Q: Which surface does this antibody Fv cover on its target, a DUF3717 domain-containing protein from Burkholderiaceae?

Target: MSTFTIADLEVAINHCLARQPSETNCLPSDASKLGDVYGSMIWAKQDSRSIETLSVDEQAAFIRWRII

Starting design: VH: QVQLVESGGGVVQPGRSLRLSCAASGFSIRYLAVHWVRQAPGKGLEWVAVIIGDGSNKYYADSVKGRFTISRDNSKNTLYLQMNSLRAEDTAVYYCARPSLESGEFVWGFLIWGQGTMVTVSS VL: DIQMTQSPSTLSASVGDRVTITCRASQSVDKDLAWYQQKPGKAPKLLIYKASSLLSGVPLRFSGSGSGTEFTLTISSLQPDDFATYYCQQDYDGTTFGQGTKVEIK

In silico complex, binder last:
Amino acid sequence: MSTFTIADLEVAINHCLARQPSETNCLPSDASKLGDVYGSMIWAKQDSRSIETLSVDEQAAFIRWRII
Amino acid sequence: QVQLVESGGGVVQPGRSLRLSCAASGFSIRYLAVHWVRQAPGKGLEWVAVIIGDGSNKYYADSVKGRFTISRDNSKNTLYLQMNSLRAEDTAVYYCARPSLESGEFVWGFLIWGQGTMVTVSS
Amino acid sequence: DIQMTQSPSTLSASVGDRVTITCRASQSVDKDLAWYQQKPGKAPKLLIYKASSLLSGVPLRFSGSGSGTEFTLTISSLQPDDFATYYCQQDYDGTTFGQGTKVEIK
């Protein structure tokens, strides 16, 4: 499992939020899950984090919306 | 471009209320951290409040707890600061500010600032 | 709250001087410290974050150093454009600013 940065996560959140609610693959729960991870990283001043520390659902959401 | 624009400042009497707005453009404020920072005339910067994540995480400076409420309206891409029970010591320019990406890196400092809106509390 | 104390409060210097501003935290803030420049009537401008990371577009004469409780901002050769007030800011636990250092150019 690789690490991701808070920049990678912000990009993923913005990617998810750019989709219309009626567009495929952008679910409100994905934005909420990634937002919770983002908030925890901001509060803890984390620059990066292991994907393994995320819940299964959070990992899936990040992988769906990350941009490589 | 990425921009923050504050509005809603003015002159009010002590004990009154005022609501500030911070309009964002070029990015979405949903699930991102945006802060209020204030500066009294001729004085230094004072952090005021932040809203983070889904909006359930709100934090305030001790000097404003119980009087100020931070909130946002995601449909308008706008942050608010509701200021109740205003005091002379609340007189300041109020800025909204956030960290942001710069050239693909996350900049932890407050990279993006609005121009500020002036609040004057006087009898 | 973590208190941030800057010194000096005001300094006067000539163009070309090396200027050093110190910021001291009441407890360790690791490297979670930023420096800002502010000119009258304008919003603060970020110079340095994470104690020593220089923001793109900031002149190379600016540098930051330190960790834990003591930090410095250095201007290696003061220029007329550097007349301003400078603030340090920790974001390790909450957010607090130093009281500011006004740099006056003779």

A: A mostly helical face, with nonpolar I6, Y38, I42 and W43, acidic E10 and D36, and a loop carrying K45, Q46 and D47. Binder residues take H: or L: for heavy or light chain, numbered sequentially along each; target residues have no prefix. All structures and binding effects here are computed, not measured.

Q: Quick sanity check on H:R30M+L:D91E: gain, loss, or wash?

A: A predicted gain, so this becomes the running best. In CDR-H1, H:R30 has no steady contact, whereas methionine rests against nonpolar L17. In CDR-L3, L:E91 keeps the backbone hydrogen bond to K45 but stops packing there. Neither edit can be credited alone.

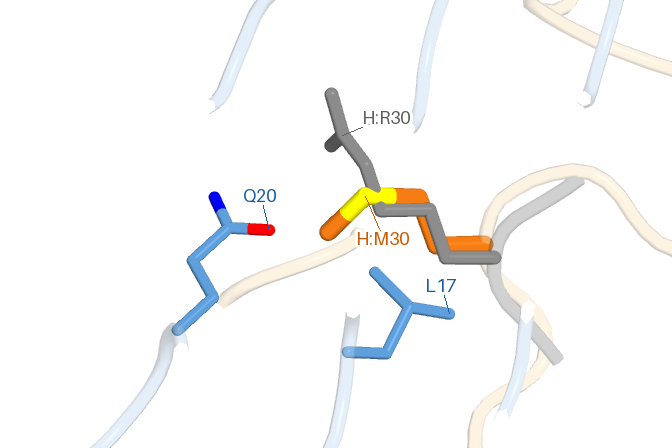
H:R30M near L17 and Q20, with the old side chain gray, the new one orange and target residues blue. Only one of the repeated predictions is pictured each time, with dashes for its possible hydrogen bonds; only those that persist from model to model count as bonds in the text.

Q: After H:G55R, how well does this binder bind?

A: Probably better than before, and the edit stays. This CDR-H2 glycine has no steady contact, while arginine forms a salt bridge with D36, plausibly welcome beside acidic H:D54. H:Y31 also shifts from A31, S32 and G35 toward E10, I13 and N14.

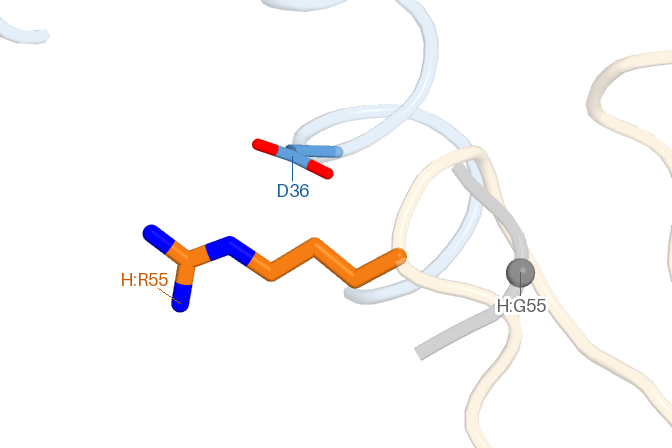
H:G55R beside D36.

Q: Would H:L32I hurt how this binder sticks to the target?

A: Yes, it's predicted to hurt, so leucine stays. Both side chains touch Y38, but H:Y31 slips back toward S32 and G35, losing its hydrogen bond to N14. Isoleucine's branch near the backbone may unsettle CDR-H1.

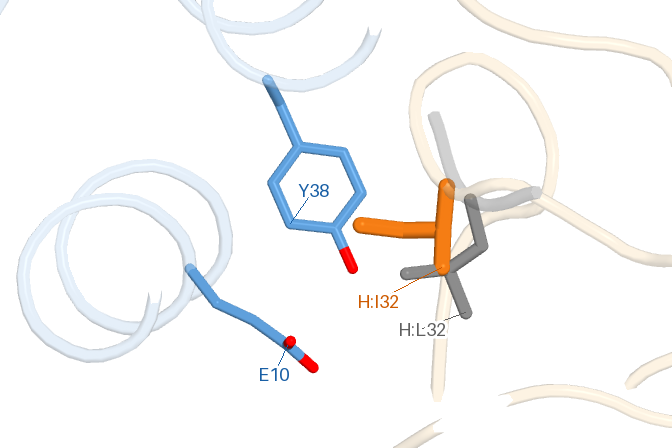
H:L32I with E10 and Y38.

Q: Does the H:Y31D variant hold on to the target more tightly?

A: Seemingly not; its predicted grip loosens, and it is dropped. The tyrosine lies against E10, I13, L17 and Y38 and hydrogen-bonds to N14. With aspartate, the binder has no reliable placement. Losing the ring and adding negative charge near E10 are both plausible causes.

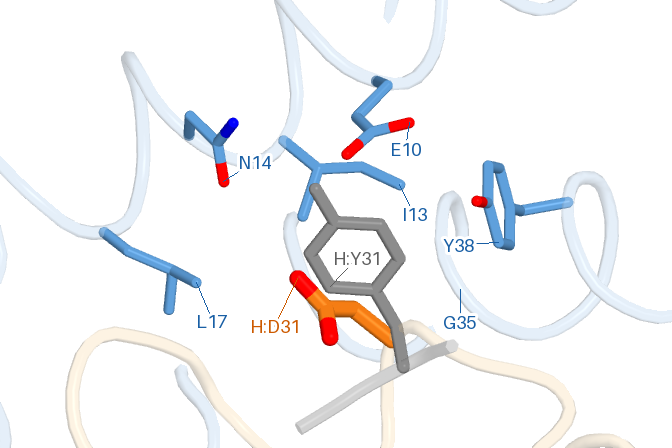
H:Y31D among E10, I13, N14, L17, G35 and Y38.

Q: Is binding preserved, improved, or reduced following H:I52L?

A: Improved, by prediction, and the edit is carried forward. In the running best, this CDR-H2 isoleucine touches only G39; leucine also reaches I42 and W43. H:D54 and H:R55 gain backbone hydrogen bonds with D36. Branching farther out seems to suit this nonpolar patch.

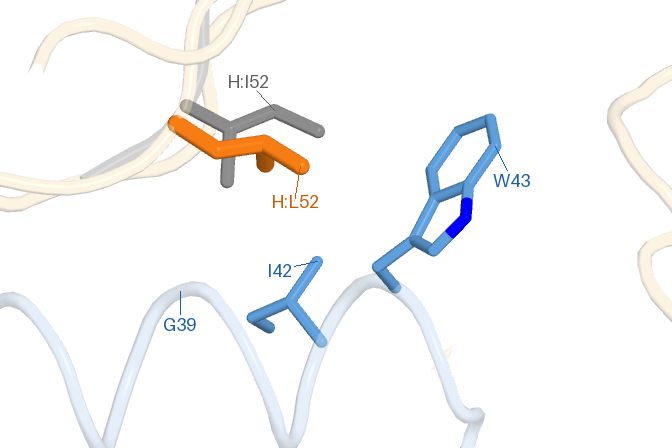
H:I52L with G39, I42 and W43.

Q: Quick check on H:L32F: gain, loss, or wash?

A: A computed gain, and it joins the running best. Leucine meets only Y38, while phenylalanine spreads across E10, I13, N14 and Y38. The broad ring probably fills space that neither leucine nor isoleucine does. Elsewhere, L:G94 gains a backbone hydrogen bond to K45.

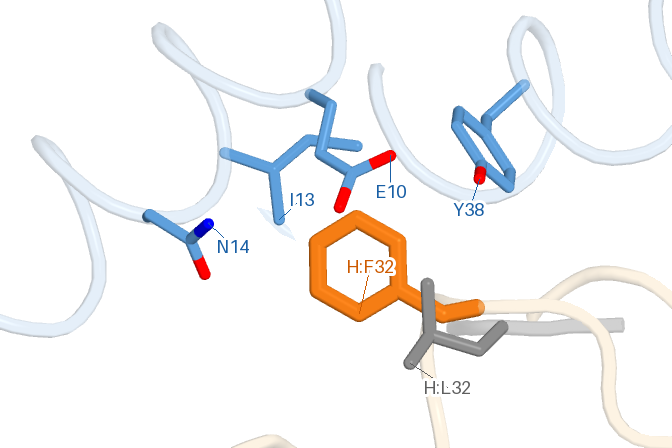
H:L32F against E10, I13, N14 and Y38.

Q: After H:W108H+L:T95W, how well does it bind?

A: Probably less well than before, so neither is adopted. In CDR-H3, H:W108 spans I6, I42, K45, Q46 and D47; histidine retains only D47, hydrogen bond included. In CDR-L3, L:T95 just grazes K45, while tryptophan leans on W43. The lost packing is the likelier culprit, though this mutant cannot separate the edits.

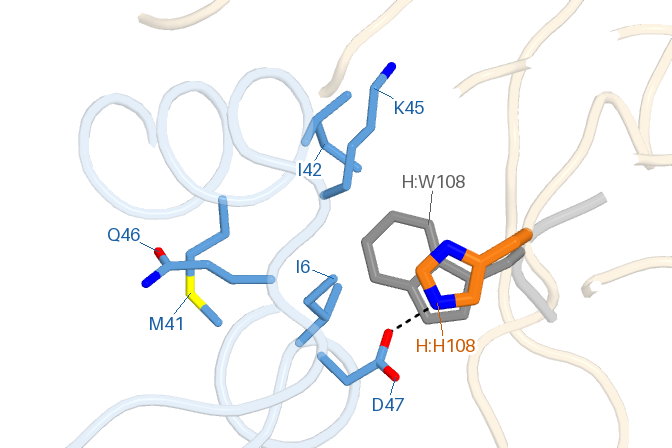
H:W108H near I6, M41, I42, K45, Q46 and D47.

Q: Would H:S28Y+H:L52I+H:L101F hurt binding?

A: Yes, it's predicted to hurt badly, and all are discarded. Beforehand, H:S28 brushes L17, H:L52 covers G39, I42 and W43, and H:L101 sits on A7 and E10. The mutant has no trustworthy arrangement to inspect. H:I52 was weaker but workable earlier, so crowding by either new ring may contribute.

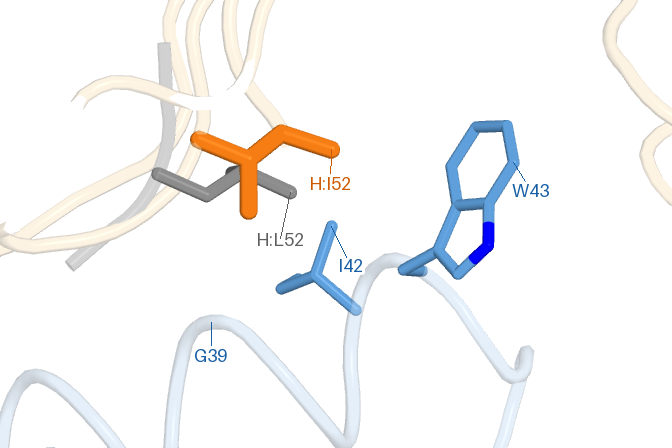
H:L52I with G39, I42 and W43.

Q: Does the H:W108V variant hold on more tightly?

A: Seemingly not; its modelled grip loosens sharply, with no dependable docking position, so tryptophan stays. Valine is presumably too short to bridge from I6 and I42 to the loop, and unlike histidine its side chain cannot hydrogen-bond to D47.

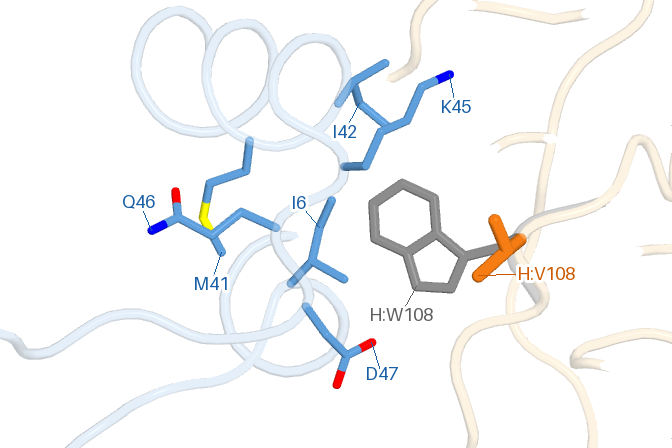
H:W108V laid onto the earlier design's pose, near I6, M41, I42, K45, Q46 and D47.

Q: Is binding preserved, improved, or reduced following H:Y59S?

A: Greatly reduced in the prediction, so the edit is dropped. Serine still touches W43 from CDR-H2, but probably offers much less surface than a ring. H:L52 loses G39, L:G94 loses its bond to K45, and H:D54 sits close to like-charged D36.

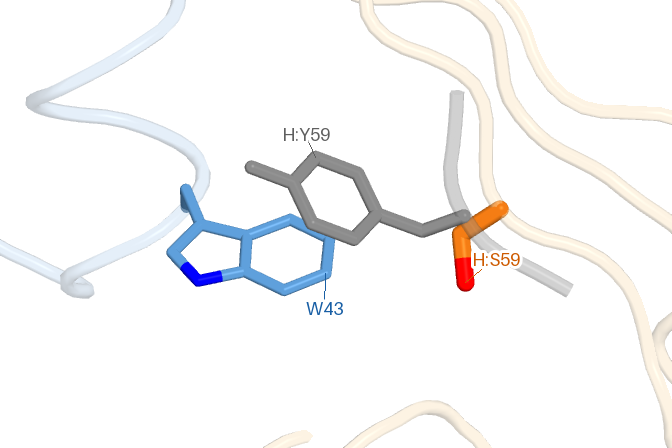
H:Y59S beside W43.

Q: Sanity check on H:M30R+H:P99L+L:T95W: gain, loss, or wash?

A: A predicted gain, giving a new running best. H:M30 has no steady contact by now, and the restored arginine lies on L27. H:L99 only skims Y38 and I42, much as proline skims I42, but neighbouring H:S100 and H:L101 gain hydrogen bonds to E10, perhaps through a freer backbone. L:W95 packs against W43 and K45, which threonine hardly reaches. The credit cannot be divided.

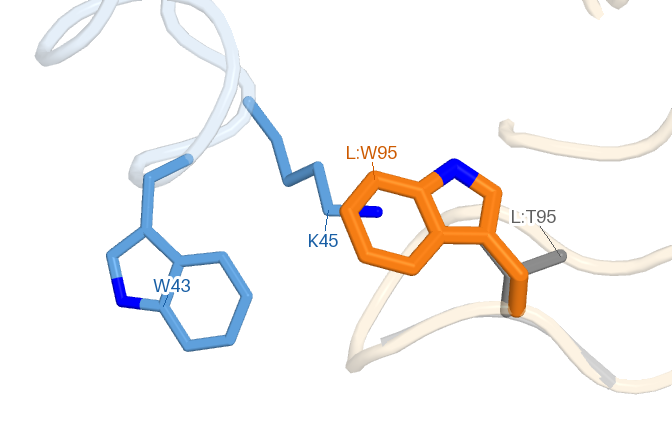
L:T95W with W43 and K45.

Q: After H:W108H alone, how well does it bind?

A: Probably less well than before, so it is set aside. Histidine again holds D47 but gives up I6, I42, K45 and Q46, and H:F106 loses Y38. With the edit isolated, the hydrogen bond appears insufficient without tryptophan's large surface.

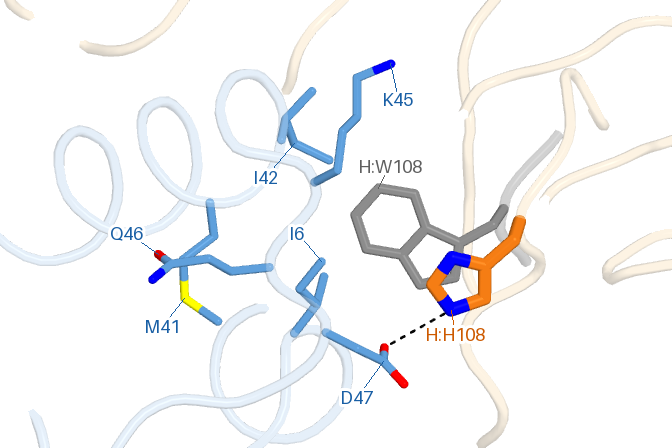
H:W108H with I6, M41, I42, K45, Q46 and D47.

Q: Would H:S28A+H:G109A+L:G94P hurt binding?

A: No, likely no real effect, and the running best stands. H:A28 brushes L17 as serine does, and neither H:G109 nor its replacement has a steady contact. L:P94 keeps the backbone bond to K45 and adds contact with W43, without evident net benefit.

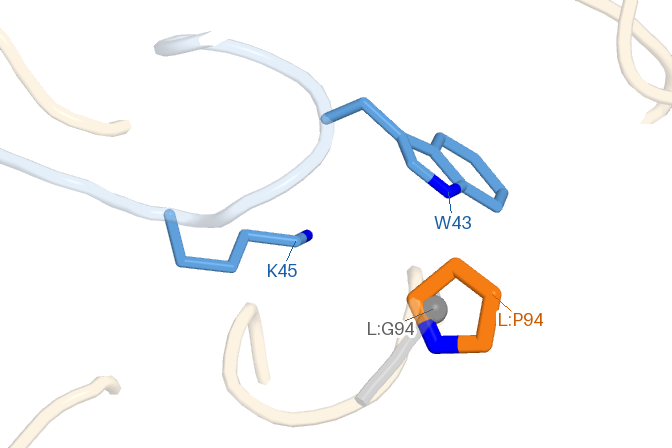
L:G94P near W43 and K45.

Q: Does the H:L52Y+H:F106I+L:W95Y variant hold on more tightly?

A: Seemingly not; its predicted grip is far looser, and none is kept. H:Y52 trades I42 for S40. In CDR-H3, H:I106 keeps I6 and I42 but loses the phenylalanine's contacts with A7 and Y38. L:Y95 retains W43 and K45, adding a hydrogen bond to the latter. Hydrogen bonds from H:R55 to D36 and from H:S100 and H:L101 to E10 vanish, suggesting a disturbed fit that no single edit can be blamed for.

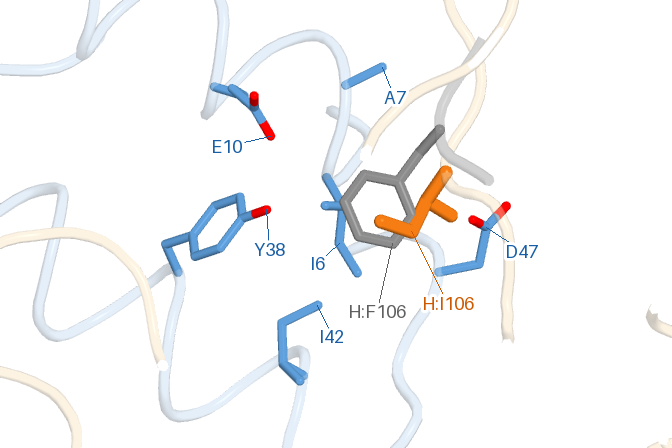
H:F106I among I6, A7, E10, Y38, I42 and D47.

Q: Is binding preserved, improved, or reduced following H:E102D?

A: Preserved, as predicted, so glutamate stays. Neither acid makes steady contact from this CDR-H3 position, which probably explains the indifference.

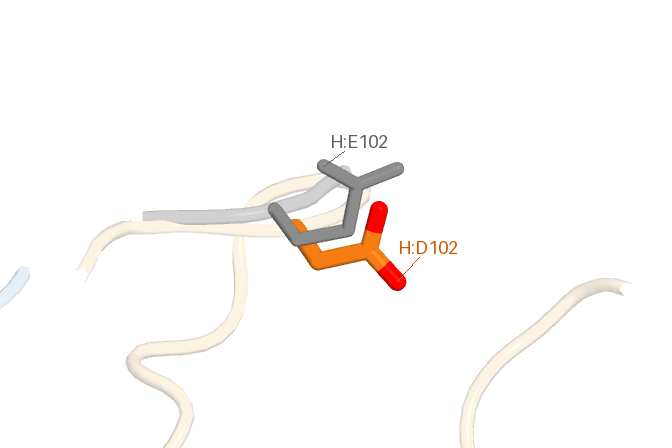
H:E102D, with no target residue close enough to draw.

Q: Which design comes out best overall?

A: The one carrying H:L32F+H:I52L+H:G55R+H:P99L+L:D91E+L:T95W, with H:R30 restored. It is predicted to bind far better than the start, with a confidently modelled interface.

Final design: VH: QVQLVESGGGVVQPGRSLRLSCAASGFSIRYFAVHWVRQAPGKGLEWVAVILGDRSNKYYADSVKGRFTISRDNSKNTLYLQMNSLRAEDTAVYYCARLSLESGEFVWGFLIWGQGTMVTVSS VL: DIQMTQSPSTLSASVGDRVTITCRASQSVDKDLAWYQQKPGKAPKLLIYKASSLLSGVPLRFSGSGSGTEFTLTISSLQPDDFATYYCQQEYDGWTFGQGTKVEIK

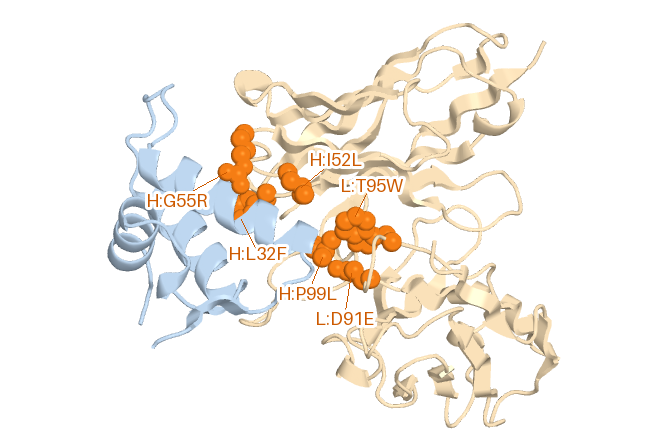
The whole final complex, target pale blue and binder pale orange, with side chains that differ from the start as orange spheres.

Q: What does this target want from a binder?

A: The predictions favor broad aromatic coverage: H:W108 between I6, I42 and the loop through D47, H:Y59 on W43, H:F32 across E10, I13, N14 and Y38, and H:Y31 beside it. Leucine suits H:52, over G39, I42 and W43. H:F106 and L:W95 add nonpolar contact, though neither is varied alone.

The acids appear to want basic or hydrogen-bonding partners: H:R98, H:S100 and the H:L101 backbone for E10, and H:R55 for D36, where the final model shows packing and a backbone hydrogen bond rather than the earlier salt bridge. L:E91 and L:G94 hold K45 through backbone hydrogen bonds.

The predictions disfavor shrinking H:W108 or H:Y59, aspartate at H:31, and isoleucine at H:32 or H:52. Keeping a hydrogen bond does not seem to make up for losing the packing around it.